# Side-chain changes in a nanobody designed against a YafO family toxin

The target is a YafO family toxin from a type II toxin-antitoxin system of Enterobacterales, possibly a single domain of the protein. The site combines a helical surface with a neighbouring strand and nearby loops.

Target sequence: MIRVSITEALKADPTARHFATLLARCLSNISTSPLLGARGGFERNRDSVAAGIEKFHVRMPGDDPWPNYAPMSRRTSNNFLVFARHFYNDEYFQILAIVSPSAHQRIDAMLPAIIELAESTFIEISDDELEALDNFTI

Starting nanobody (VHH) sequence: QWQLVESGGGLVQAGGSLRLSCTASGFILSDYIIGWYRQTAGNEREWVAFILPDGLTVYADSVKGRFTISRDNAKNTVYLQMNSLKPEDTAVYYCAALHLSSGEVSWGQGTPVTVSS

Here is the predicted structure of the unmutated complex.
Amino acid sequence: MIRVSITEALKADPTARHFATLLARCLSNISTSPLLGARGGFERNRDSVAAGIEKFHVRMPGDDPWPNYAPMSRRTSNNFLVFARHFYNDEYFQILAIVSPSAHQRIDAMLPAIIELAESTFIEISDDELEALDNFTI
Amino acid sequence: QWQLVESGGGLVQAGGSLRLSCTASGFILSDYIIGWYRQTAGNEREWVAFILPDGLTVYADSVKGRFTISRDNAKNTVYLQMNSLKPEDTAVYYCAALHLSSGEVSWGQGTPVTVSS
């Protein structure tokens, strides 16, 4: 069962909580969402790859919808939902940041902090600690 | 009126110590991730240390064991204690507040540090 938590600094943010619900459903293959687009990493940043940092392109409120015929890989935007997968447990993910607007311009300055946050607080914590997080599920 | 102001920079001999301060006005520092960055001429800013709202601290490998970040909430101030300074630590040091909900970084003006050999 996919479990999605949110980093402490965003834990009460309503937008982050909404995306946590959507992400849990999407990663479980239960549903897609019109707000979640292309998924990818930051391949040119080796530390982000090592830490398992990924993004979804997302639509923010008021953004135009992607065409229904567009494949997920072409649903791009300038807003990123940034998250990590746990190092050993493939079912646990954590939302680390929402970068919007101008995500492509902003992300490089944020990545060092996001990586260190993930490495120190999430990606290597124990199964007991993972279970204790405030996890969103389907 | 929202500002971050660094102070405490200066000239010091290798092996010496300095303490940098970053004081916020117009907002509460403990609500944000606060970081120290540094920049040498012709290079991009690099991160040095972060302190999270809950007090967790994180350091770049190049400064671990030598630098300590701390926060005094009563003074709305974050500190960077720099010990065992090396000429490679010479840079302009910037305080920054990081906004995980938007990806914005709010910068101070910088305080120069020079470590002579």

Residues are numbered sequentially along each chain, not by an antibody scheme. All structures and binding outcomes described here are computed predictions, not measurements.

## The CDR3 loop

Round 1 puts glutamine in place of Val105, a residue in the binder's third antigen-binding loop (CDR3) that grazes target Met110. The variant ranks far lower than the starting design. It has no reliably predicted pose, but a polar amide may be a poor neighbour for the nonpolar methionine.

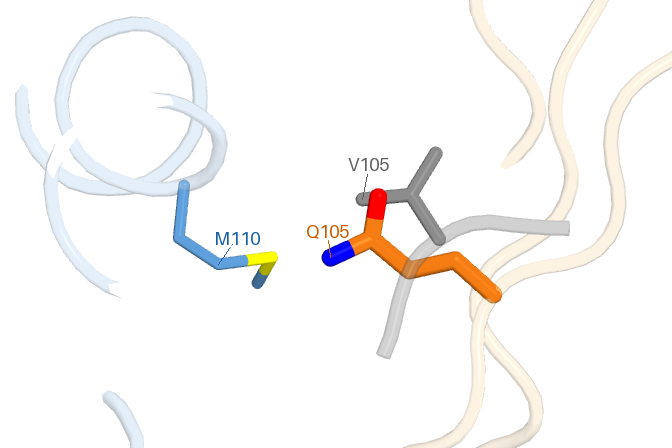
Glutamine (orange) in place of Val105 (gray), laid onto the earlier design's pose beside target Met110 (blue). These views use one predicted model apiece and draw its polar contacts as dashes; only those that persist from model to model count as bonds in the text.

Round 2 tries aspartate in place of binder Gly103, which lightly contacts target Ile98, Val99, Arg106 and Met110. The result is expected to be a much weaker binder than the start. Its placement is uncertain; the loop plausibly needs glycine's small size or backbone freedom here.

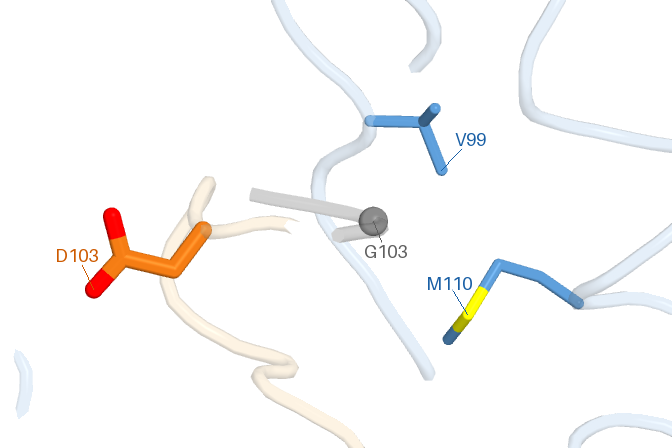
Aspartate in place of Gly103, overlaid on the earlier pose with target Val99 and Met110.

Round 3 sets tyrosine in place of binder Ser101, which sits at the fringe of target Leu10, Asp13 and Ile98. By the score, it is far inferior to the start. No dependable complex emerges, perhaps because a rigid ring is hard to accommodate there.

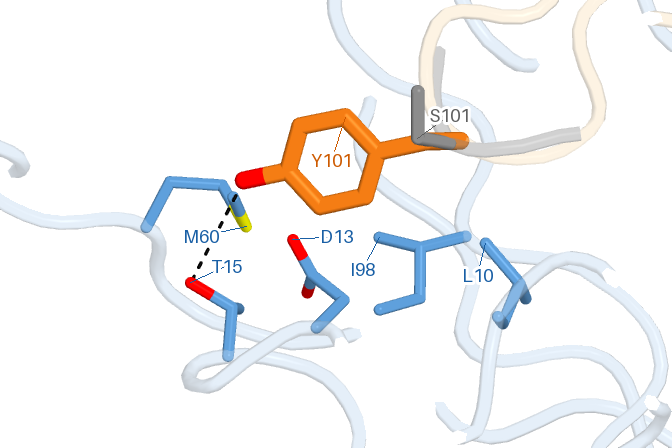
Tyrosine in place of Ser101, with target Leu10, Asp13, Thr15, Met60 and Ile98.

Binder Glu104 makes only marginal contact with target Arg106 and Met110, and round 4 puts isoleucine in its place. This design ranks far below the start. Its contacts cannot be assigned with confidence, though losing a negative charge near the arginine may remove a useful attraction.

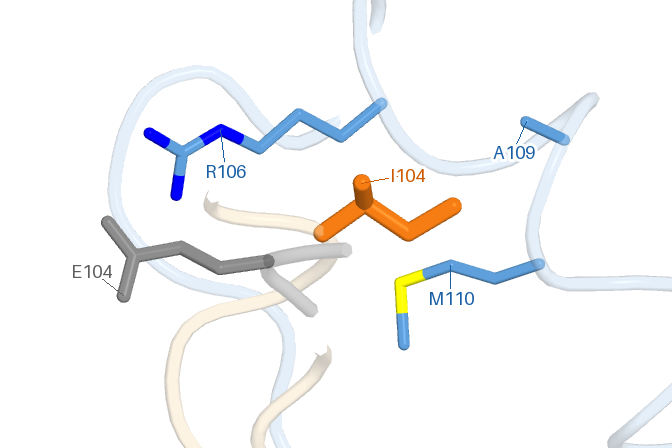
Isoleucine in place of Glu104, with target Arg106, Ala109 and Met110.

## CDR2 beside target Glu116

Round 5 introduces serine in place of Val58, a CDR2 residue that rests against Glu116 on a target helix. A much weaker binder than the start is predicted, and the pose is unresolved. Valine probably covers the nonpolar stem of the glutamate in a way that small, polar serine cannot.

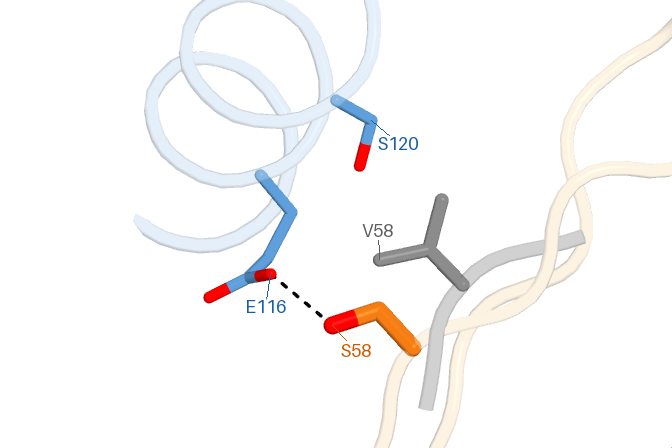
Serine in place of Val58, with target Glu116 and Ser120.

## CDR3 beside target Leu10 and Asp13

Round 6 tests isoleucine in place of binder Ser101, the serine that skims target Leu10, Asp13 and Ile98. The variant is inferior to the start by the score. It cannot be placed reliably, and a branched hydrophobic group may fit badly so near the aspartate.

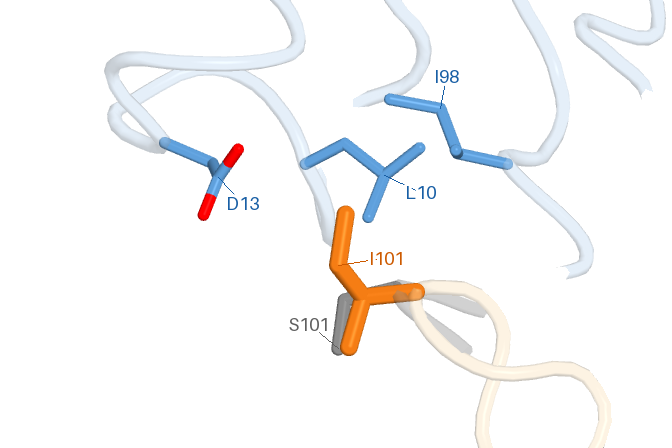
Isoleucine in place of Ser101, with target Leu10, Asp13 and Ile98.

Round 7 puts phenylalanine in place of the same Ser101. It ranks lower than the start, again without a trustworthy pose. Together, the three changes suggest that this position disfavors rings and branched side chains. The starting design remains the best design so far.

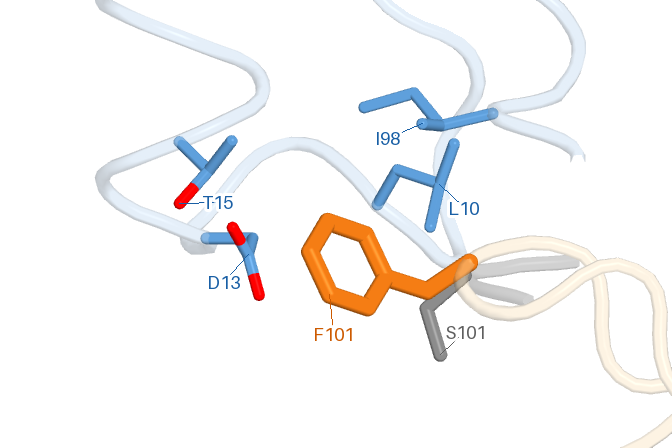
Phenylalanine in place of Ser101, with target Leu10, Asp13, Thr15 and Ile98.

## CDR2 beside target Leu117

Round 8 tries phenylalanine in place of binder Leu52, which lies against the target's helical Leu117. The variant is expected to be a much stronger binder and becomes the best design so far. Phe52 keeps the Leu117 contact. Elsewhere, binder Ile33 now meets target Ala113, and binder Tyr37 hydrogen-bonds to the backbone of target Ala109. The broader ring may cover the leucine better and settle the nanobody more closely along the helix.

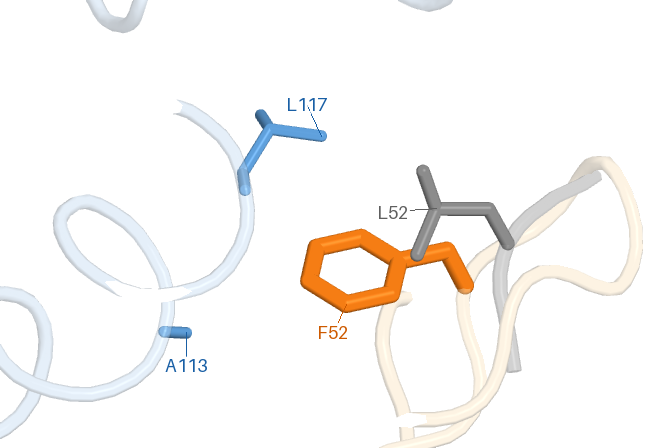
Phenylalanine in place of Leu52, with target Ala113 and Leu117.

## CDR3 along the target's strand and helices

With Phe52 carried forward, round 9 sets valine in place of binder Leu100. This leucine presses against target Leu10 and shares a backbone hydrogen bond with target Ile98. The variant ranks far lower than the best design so far. No reliable pose results, and valine probably lacks the shape and reach to fill this hydrophobic spot.

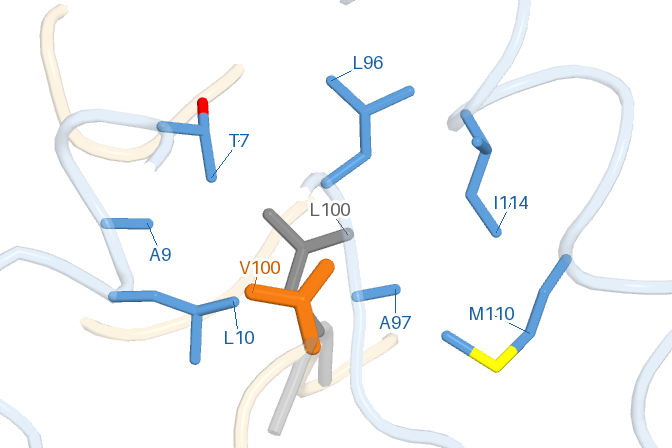
Valine in place of Leu100, with target residues including Leu10, Leu96, Ala97 and Met110.

Round 10 puts aspartate in place of that same Leu100. By the score it is far inferior to the best design so far, and its position on the target is uncertain. Burying a carboxylate among nonpolar residues is likely to be costly, since it must shed its water.

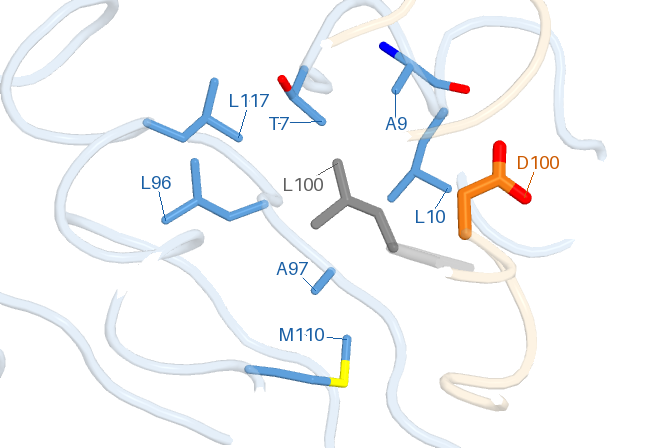
Aspartate in place of Leu100, with target residues including Ala9, Leu10, Leu96 and Ala97.

Round 11 introduces isoleucine in place of binder Leu98, which leans on target Met110. The result is expected to be a much weaker binder than the best design so far. The new residue still meets Met110, and binder Leu100 gains contact with target Ala97, so the contacts do not explain the drop. Branching next to the backbone may strain the loop.

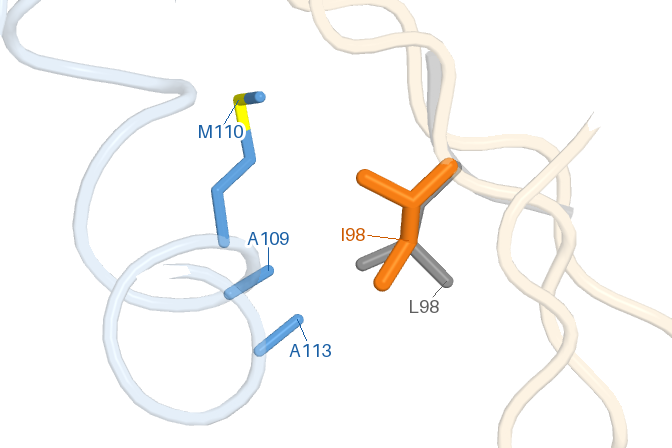
Isoleucine in place of binder Leu98, with target Ala109, Met110 and Ala113.

Round 12 tests isoleucine in place of binder Val105, which in the Phe52 design sits firmly against target Met110. The variant ranks higher and becomes the best design so far. Ile105 reaches both Ala109 and Met110 of the target, although the hydrogen bond from binder Tyr37 to Ala109 is lost. The added nonpolar contact appears to outweigh that loss, consistent with glutamine's poor showing here.

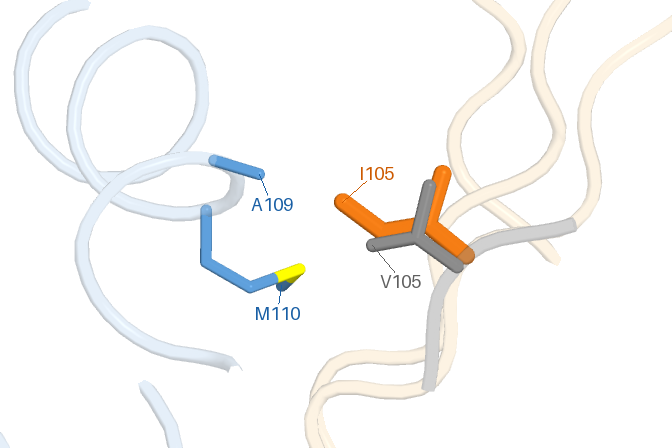
Isoleucine in place of Val105, with target Ala109 and Met110.

On the design carrying Phe52 and Ile105, round 13 puts glutamine in place of binder Glu104, still at the edge of target Arg106 and Met110. It is inferior by the score and is not kept. Glutamine makes the same faint contacts with nearly the same shape, which points to the missing charge, as with isoleucine in round 4.

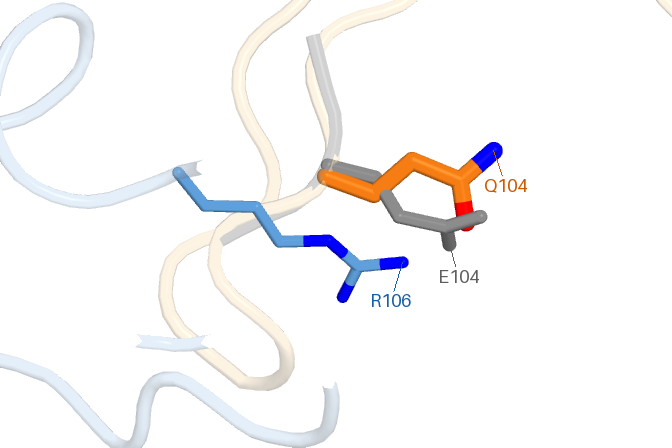
Glutamine in place of Glu104, with target Arg106.

Round 14 tries serine in place of binder His99, which only brushes target Met110. This variant is predicted to be a stronger binder and takes over as the best design so far. Ser99 touches Met110 just as lightly, leaving the gain unexplained by contacts. A smaller side chain might let CDR3 adopt its bound shape more easily.

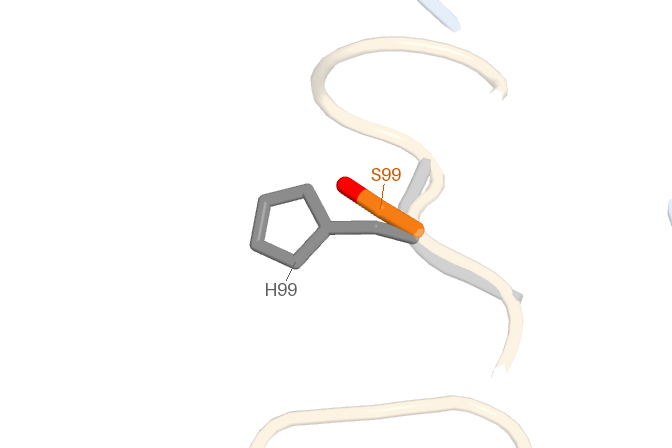
Serine in place of His99, with no target residue near enough to be drawn.

With Ser99 retained, round 15 sets isoleucine in place of binder Leu100, which now contacts target Leu10 and Ala97 and keeps its backbone bond to target Ile98. The design ranks far lower. All three interactions persist and so offer no explanation. Taken with valine and aspartate, the result suggests that leucine's particular shape matters.

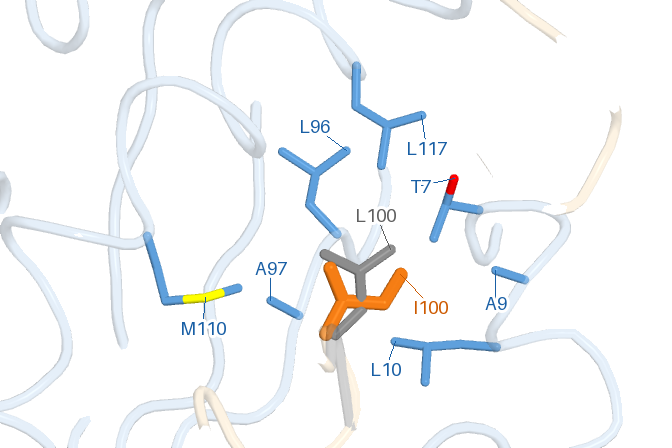
Isoleucine in place of Leu100, with target residues including Leu10, Leu96, Ala97 and Met110.

Round 16 puts lysine in place of binder Ser101, still in slight contact with target Leu10, Asp13 and Ile98. It ranks about level with the best design so far, and serine stays. Lys101 lies against target Leu10. Its flexible, unbranched chain may find room where stiffer groups cannot, though those were tried in the starting design.

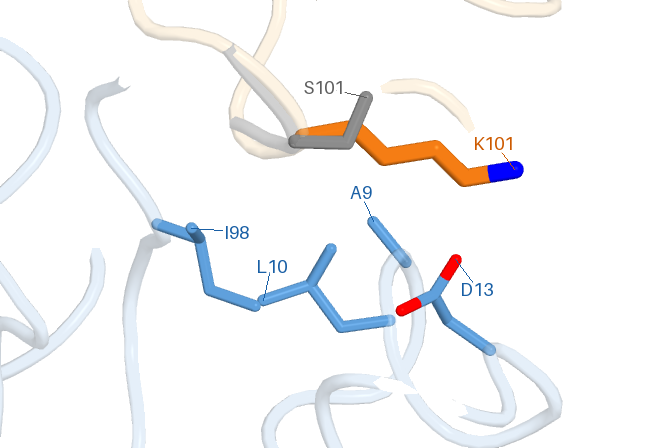
Lysine in place of Ser101, with target Ala9, Leu10, Asp13 and Ile98.

## The whole interface

The best design overall has phenylalanine in place of Leu52, serine in place of His99 and isoleucine in place of Val105. It ranks far higher than the start, and its interface is predicted with confidence.

Final sequence: QWQLVESGGGLVQAGGSLRLSCTASGFILSDYIIGWYRQTAGNEREWVAFIFPDGLTVYADSVKGRFTISRDNAKNTVYLQMNSLKPEDTAVYYCAALSLSSGEISWGQGTPVTVSS

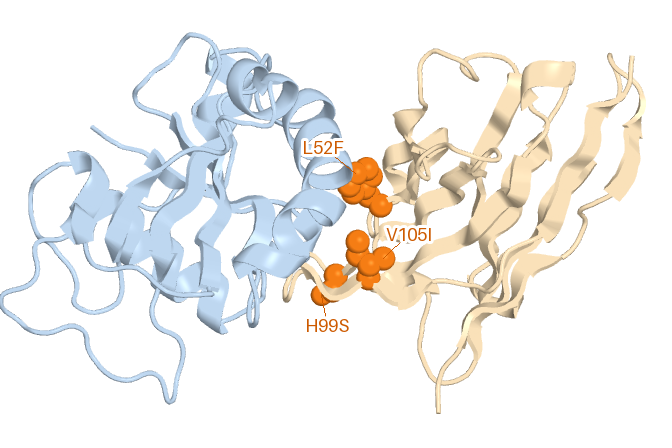
The final complex, with the target pale blue, the binder pale orange and the side chains that differ from the start as orange spheres.

Along the target's helical surface, the predictions favor aromatic and aliphatic side chains. Binder Trp47 and Phe50 together cover target Pro112, Ala113 and Glu116, while binder Phe52, Leu56 and Val58 meet target Leu117, Ser120 and Glu116, respectively. Binder Leu98 and Ile105 share target Met110. At the strand, binder Leu100 fits against target Leu10 and Ala97, and the backbones of binder Leu100 and Ser102 pair with target Ile98. Ser102 also hydrogen-bonds to target Ser100 and Arg106.

Around these anchors, the predictions favor a binder with serine at 99, serine or flexible lysine at 101, glycine at 103 and a negative charge at 104. They disfavor polar replacements at 58 and 105, rings or branched side chains at 101, and exchanging the leucines at 98 and 100, even for isoleucine.